The target is gamma-crystallin B.

Target sequence: MGKITFYEDRAFQGRSYECTTDCPNLQPYFSRCNSIRVESGCWMIYERPNYQGHQYFLRRGEYPDYQQWMGLSDSIRSCCLIPPHSGAYRMKIYDRDELRGQMSELTDDCISVQDRFHLTEIHSLNVLEGSWILYEMPNYRGRQYLLRPGEYRRFLDWGAPNAKVGSLRRVMDLY

Starting minibinder sequence: SAERERRLRQLQREYMRVMERVDAYYARMHAKGRPLTPEEERIAKSYAARINDLEDQINALLAQ

Modelled complex:
Amino acid sequence: MGKITFYEDRAFQGRSYECTTDCPNLQPYFSRCNSIRVESGCWMIYERPNYQGHQYFLRRGEYPDYQQWMGLSDSIRSCCLIPPHSGAYRMKIYDRDELRGQMSELTDDCISVQDRFHLTEIHSLNVLEGSWILYEMPNYRGRQYLLRPGEYRRFLDWGAPNAKVGSLRRVMDLY
Amino acid sequence: SAERERRLRQLQREYMRVMERVDAYYARMHAKGRPLTPEEERIAKSYAARINDLEDQINALLAQ
Repeated sequence: MGKITFYEDRAFQGRSYECTTDCPNLQPYFSRCNSIRVESGCWMIYERPNYQGHQYFLRRGEYPDYQQWMGLSDSIRSCCLIPPHSGAYRMKIYDRDELRGQMSELTDDCISVQDRFHLTEIHSLNVLEGSWILYEMPNYRGRQYLLRPGEYRRFLDWGAPNAKVGSLRRVMDLY
Repeated sequence: SAERERRLRQLQREYMRVMERVDAYYARMHAKGRPLTPEEERIAKSYAARINDLEDQINALLAQ
């Protein structure tokens, strides 16, 4: 179980709501979200209900305004607790759809896909061990996507509008 | 079609350009070490609206 608290106003003020597990619809509990405390667990928060819209990865810490999670607005309507994982992390990335073409393997964080693999696009991927966060830009910036173990045969399968991938990192609970 | 593919890539490039501007904006705002002012929030919301519009257009073409 984890612990995340949503606040309507900045600096942890206003109406608040606490989750300890997944919530597919936060709409009944608050109308806006302008600050967040994560006391335990790693979380993915979403702009829309049912894990839709832009998504943002949060680990333990304080986020006193929505810019601190790189959000575009104060709209957060669902969240999920990312399962903790111990052991090795492993994924494969591919430069063509359907797990075809040039394959590269990741076992650790990748701050720049372009510098390390000379790719600006990834068209499919296979997450073998652990959960990962995919970022559009290098240095863990840009739009974010949670990647759970499994196959993603096209960029649409992770919810992206294009195949641009700049960085990838492991979901690790580093207390 | 070739026309649809060219339009899709044009929109995808513009989407990435706007996302890069958002990233640079947030880096400047973070460096100030304080919450956003109302005007700074208005600017952030303007970026959000532009991003959402581009995403809608891209997704519409991808669905064809």

All structures and binding outcomes described here are computed predictions, not measurements.

Round 1 makes the substitution M19N in the binder's first helix, and the variant is predicted to bind far more weakly. Met19 lies against the target's Gly142, whereas with asparagine the binder cannot be placed reliably on the target. A likely reason is that a short, polar amide cannot replace the reach and nonpolar surface of methionine. The starting sequence remains the working design, the one on which the next substitution is made.

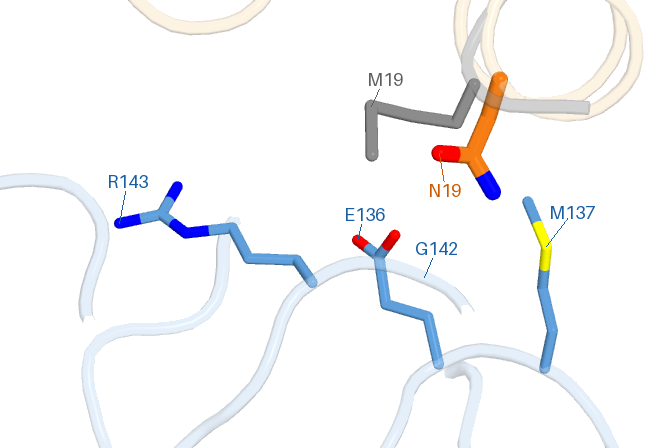
M19N, with the old side chain in gray, the new one in orange, and target residues Glu136, Met137, Gly142 and Arg143 in blue. Here and below, any dashes link polar atoms that lie close in one sampled model; only those that persist from model to model count as bonds in the text.

Round 2 tries Y26F, further along the first helix, and computed binding stays about level. Tyr26 rests on the target's Met70 and Gly71 and hydrogen bonds to the Gly71 backbone. Phenylalanine, which lacks the hydroxyl, settles against the target's Leu72 instead. Either the hydrogen bond is worth little or the new nonpolar contact makes up for it. The working design keeps tyrosine.

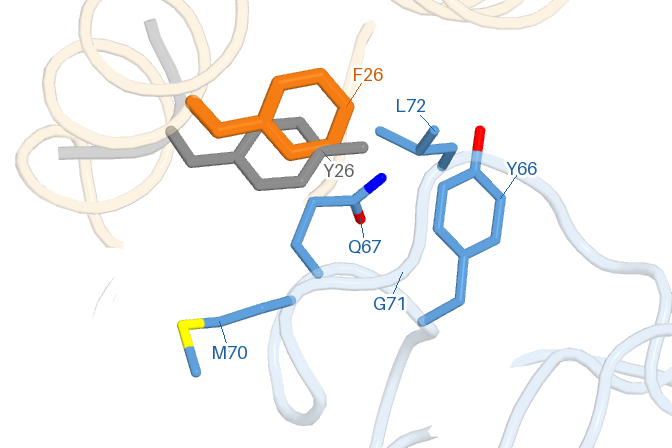
Y26F, shown with target residues Tyr66, Gln67, Met70, Gly71 and Leu72.

Round 3 places N59H in the second helix, and the modelled interaction gets stronger. Asn59 only grazes the target's Pro161, while histidine brushes Leu156, Gly159, Ala160 and Pro161. Elsewhere, binder residues Val22 and Tyr26 gain contact with the target's Leu72, and binder Leu36 with its Tyr66. The histidine's own contacts are too light to explain the gain clearly. N59H enters the working design.

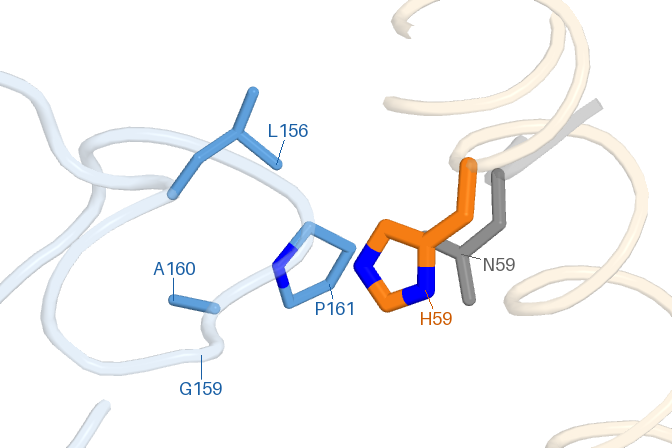
N59H beside Leu156, Gly159, Ala160 and Pro161 of the target.

In round 4, Q12L in the first helix sends computed binding sharply down. Gln12 hydrogen bonds to the backbone of the target's Pro161 and leans on Asn162, but the leucine variant has no dependable bound arrangement. Leucine is close to glutamine in size, yet its side chain cannot form hydrogen bonds, which suggests that this target loop needs a polar partner. Gln12 stays.

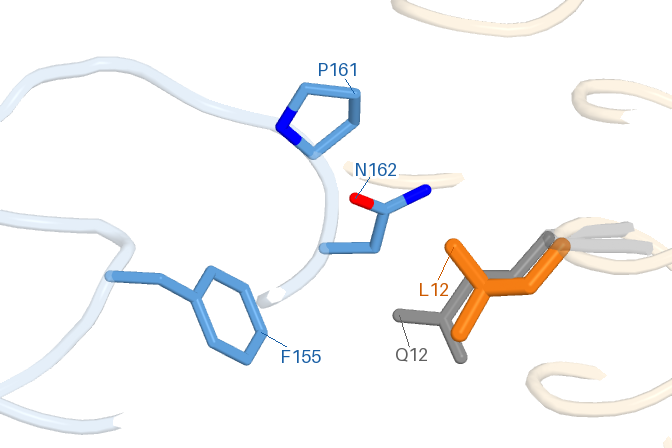
Q12L, with the target's Phe155, Pro161 and Asn162.

Round 5 introduces A48K in the second helix, and this design is predicted to bind more tightly. Ala48 touches only Leu72 of the target. Lysine keeps that contact and also reaches the target's Glu47 to form a salt bridge. Binder His59 now sits against target Pro161, while binder Met19 and Pro35 lose contact with target Arg143 and Arg10, respectively. Lysine brings both a longer hydrocarbon chain and a positive charge, and this round alone cannot tell which matters. A48K is carried forward.

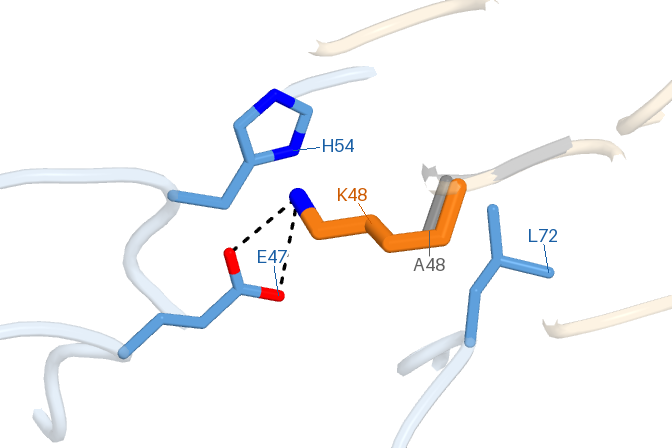
A48K and the target residues Glu47, His54 and Leu72.

Round 6 tests Y15E in the first helix, and the modelled interaction becomes much weaker. Tyr15 does two jobs, hydrogen bonding to the target's Glu136 and lying against both Glu136 and Pro161. With glutamate, no trustworthy complex emerges. The substitution removes the ring and brings a negative charge near a target carboxylate, and either change could account for the loss. The working design retains Tyr15.

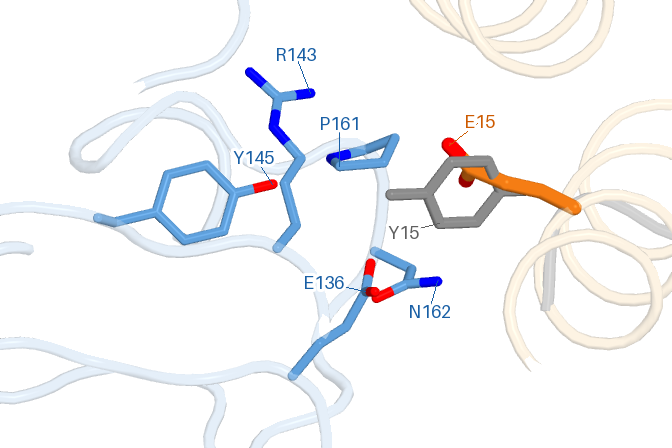
Y15E, shown with Glu136, Arg143, Tyr145, Pro161 and Asn162 of the target.

With L62K, near the end of the second helix, round 7 gives a variant predicted to bind far worse. Leu62 nestles against the target's Phe155 and Leu156, two hydrophobic helix residues, and lysine leaves the binder's position on the target uncertain. This patch probably offers a charged amino group nothing in return for the water it would have to shed. The substitution is dropped.

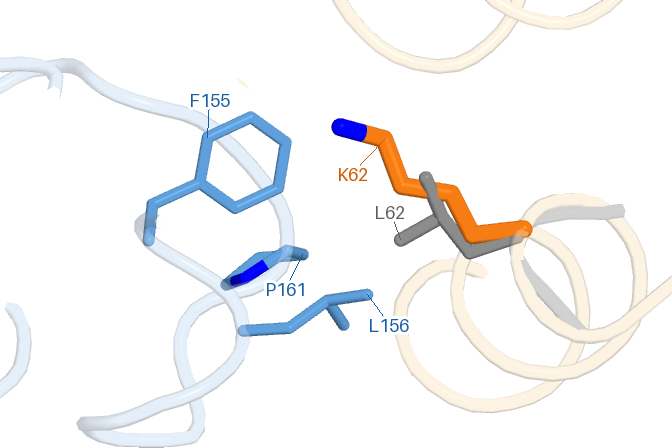
L62K alongside target residues Phe155, Leu156 and Pro161.

Round 8 returns to position 12 with Q12V, and computed binding falls steeply. Where glutamine engages the target's Pro161 backbone and Asn162, valine yields no convincing placement of the binder. Valine is a poor helix former, but leucine is a good one and fares badly too. The simpler inference is that both lack a group able to hydrogen bond to the target. The working design is unchanged.

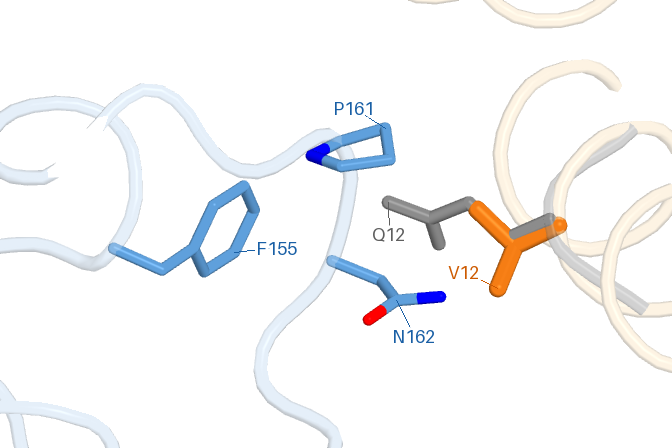
Q12V, with Phe155, Pro161 and Asn162 of the target.

Round 9 makes Y26R in the first helix, and the design is predicted to bind better. By this stage Tyr26 hydrogen bonds to the backbone of the target's Met70 and Gly71 and rests on Met70 and Leu72. Arginine keeps only the hydrogen bond and the packing with Met70. Elsewhere, binder Pro35 regains target Arg10 and binder Lys48 adds a hydrogen bond to target His54, while binder Glu20 and His59 lose their packing against target Met137 and Pro161, respectively.

A long, flexible hydrogen bond donor is well suited to backbone carbonyls, but the local contacts do not explain why arginine surpasses tyrosine. Small adjustments across the interface may contribute. Y26R joins the working design.

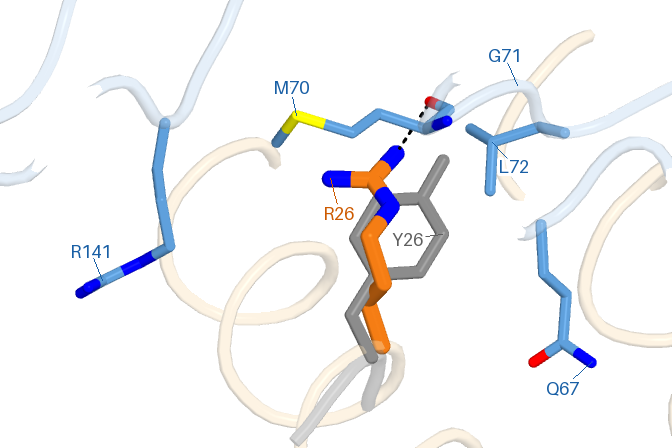
Y26R among target residues Gln67, Met70, Gly71, Leu72 and Arg141.

In round 10, Y15L greatly weakens the modelled interaction. The tyrosine's contacts with the target's Glu136 and Pro161 give way to a complex too uncertain to interpret. Leucine is uncharged, so charge repulsion cannot be the common explanation for the two results at position 15, and hydrophobicity alone does not seem to be enough. The site probably needs the aromatic ring, the hydroxyl or both. Tyr15 is kept.

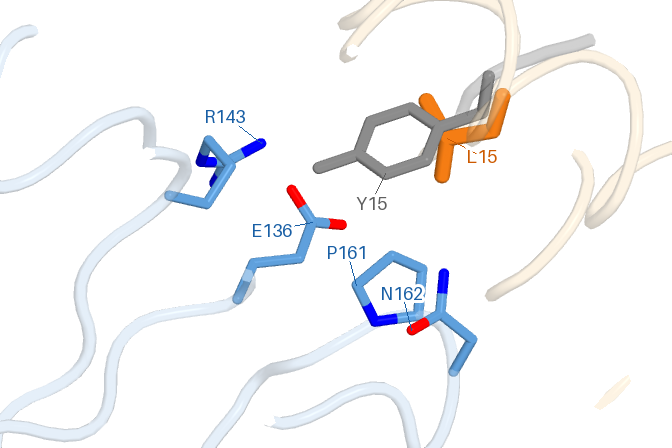
Y15L, shown with the target's Glu136, Arg143, Pro161 and Asn162.

Round 11 tries K45A in the second helix, and predicted binding hardly moves. Lys45 only skims the target's Leu72, Ser73 and Asp74. Alanine keeps a faint contact with Leu72, and binder His59 again meets target Pro161. Although an aspartate is nearby, the lysine forms no salt bridge with it, which may be why trimming the side chain costs so little. The working design keeps Lys45.

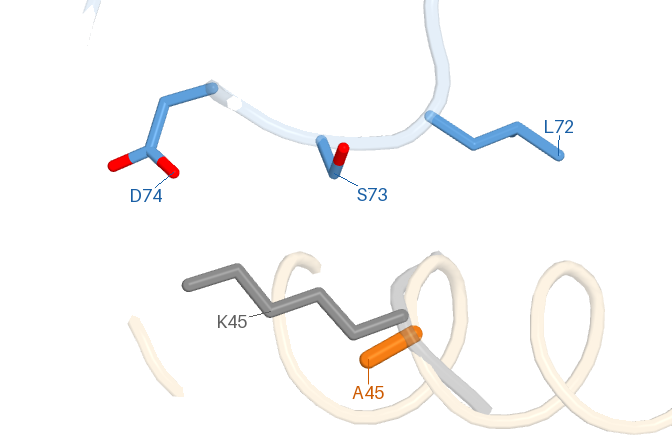
K45A beside target residues Leu72, Ser73 and Asp74.

Round 12 puts H30W late in the first helix, and the variant is predicted to bind about as well as the working design. His30 just reaches the target's Gln67, whereas tryptophan lies against both Gln67 and Gln68. More contact does not always help: a large aromatic ring probably gains little from covering flexible, polar glutamines. The substitution is not adopted.

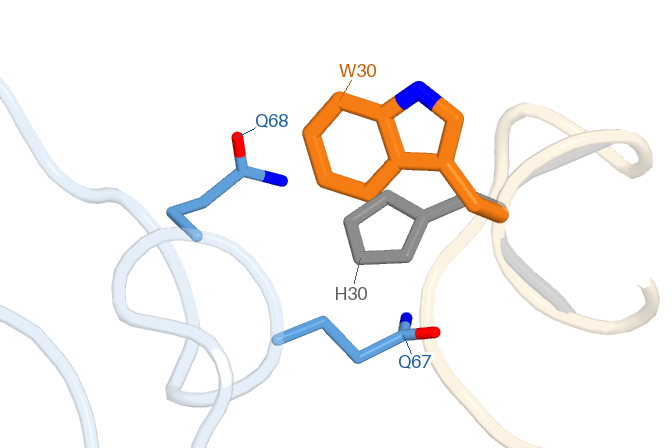
H30W, with Gln67 and Gln68 of the target.

In round 13, K48L leaves the modelled interaction essentially as strong as before. Lys48 lies against the target's Glu47 and Leu72, with a salt bridge to Glu47 and a hydrogen bond to His54. Leucine gives up both polar links but fits against all three residues. The target's His54 also gains packing from binder Ile51 and a hydrogen bond from binder Asn52, while losing its packing with binder Glu55.

The salt bridge therefore appears replaceable. Taken with round 5, this suggests that position 48 benefits from a side chain long enough to fill space that alanine leaves open. Lys48 stays in the working design.

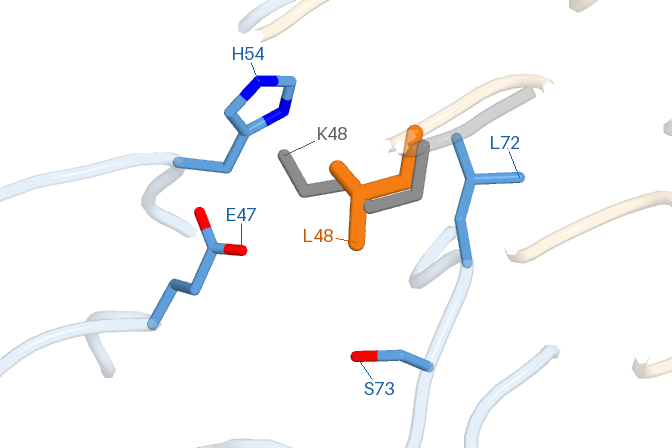
K48L and the target's Glu47, His54, Leu72 and Ser73.

Round 14 tests Q12S, and computed binding is about the same. Glutamine's hydrogen bond to the target's Pro161 backbone is replaced by one between serine and the neighboring Asn162. Binder His59 gains contact with target Pro161, and binder Lys48 loses its hydrogen bond to target His54. Set beside leucine and valine, serine supports the idea that hydrogen bonding to this loop matters more than size. With no gain, Gln12 is retained.

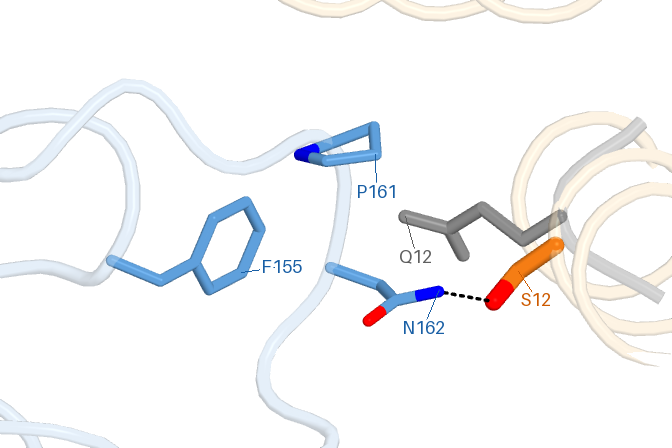
Q12S, shown with target residues Phe155, Pro161 and Asn162.

Round 15 makes H59S, with no appreciable change in predicted binding. His59 lightly touches the target's Leu156, Gly159, Ala160 and Pro161, while serine has no lasting contact with the target. Binder Glu41 gains a salt bridge to target Arg10, and the hydrogen bond from binder Lys48 to target His54 disappears. Since serine does as well here, histidine's light contacts seem dispensable, and its advantage over asparagine remains unexplained. The working design keeps His59.

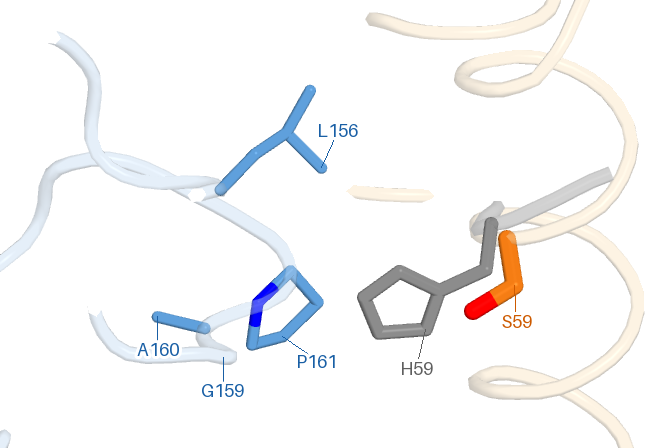
H59S alongside the target's Leu156, Gly159, Ala160 and Pro161.

Round 16 introduces V22F in the first helix, and the variant is predicted to bind much more weakly. Valine and phenylalanine both sit against the target's Leu72. Binder Glu20 regains target Met137, but binder Met19 loses target Glu136, and binder Lys48 loses its hydrogen bond to target His54. These modest shifts do not by themselves explain so large a drop. The bulky ring may crowd Leu72 and keep the helices from seating well. Val22 stays.

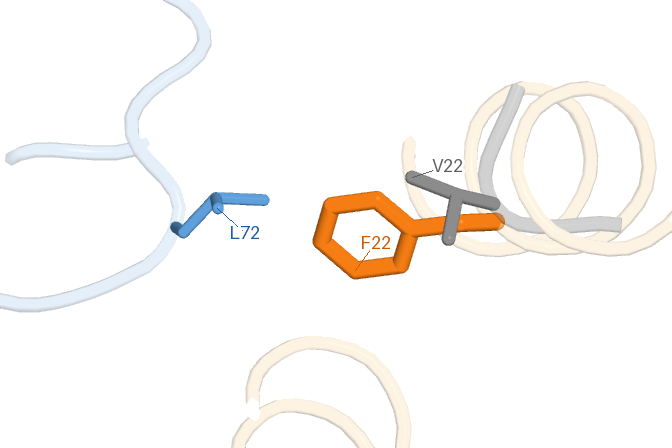
V22F, with Leu72 of the target.

The best design overall is the working design reached in round 9. It carries Y26R/A48K/N59H and is predicted to bind far more tightly than the starting minibinder, with a confidently modelled interface.

Final sequence: SAERERRLRQLQREYMRVMERVDAYRARMHAKGRPLTPEEERIAKSYKARINDLEDQIHALLAQ

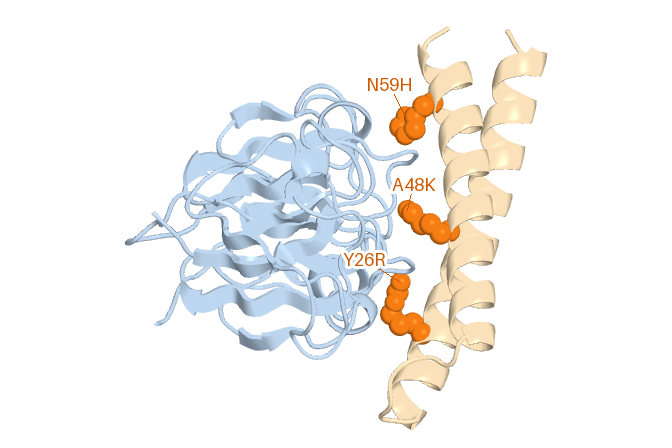
The whole final complex, with the target in pale blue, the binder in pale orange, and the side chains of Y26R/A48K/N59H as orange spheres.

Against this target, the predictions favor preserving the binder residues that face the region around target Glu136, Phe155 and Pro161. Position 12 calls for a hydrogen bonding side chain, either glutamine or serine. Tyrosine is favored at 15, where it spans Glu136 and Pro161, methionine at 19, and leucine at 62, against Phe155 and Leu156. The final model also has salt bridges from binder Asp23 and Glu55 to target Arg141 and Arg143, respectively, although no round tests them.

Around the target's Met70 and Leu72, the predictions favor arginine at binder position 26, a compact valine at 22, and something longer than alanine at 48, where lysine and leucine serve about equally. At the margins of the interface, histidine at 59 is preferred to asparagine, with serine a comparable alternative, and positions 30 and 45 tolerate the substitutions tried without benefiting.

The changes to avoid, according to the predictions, are a purely hydrocarbon side chain at 12, loss of the tyrosine at 15, a short polar residue at 19, a bulky ring at 22 and a positive charge at 62.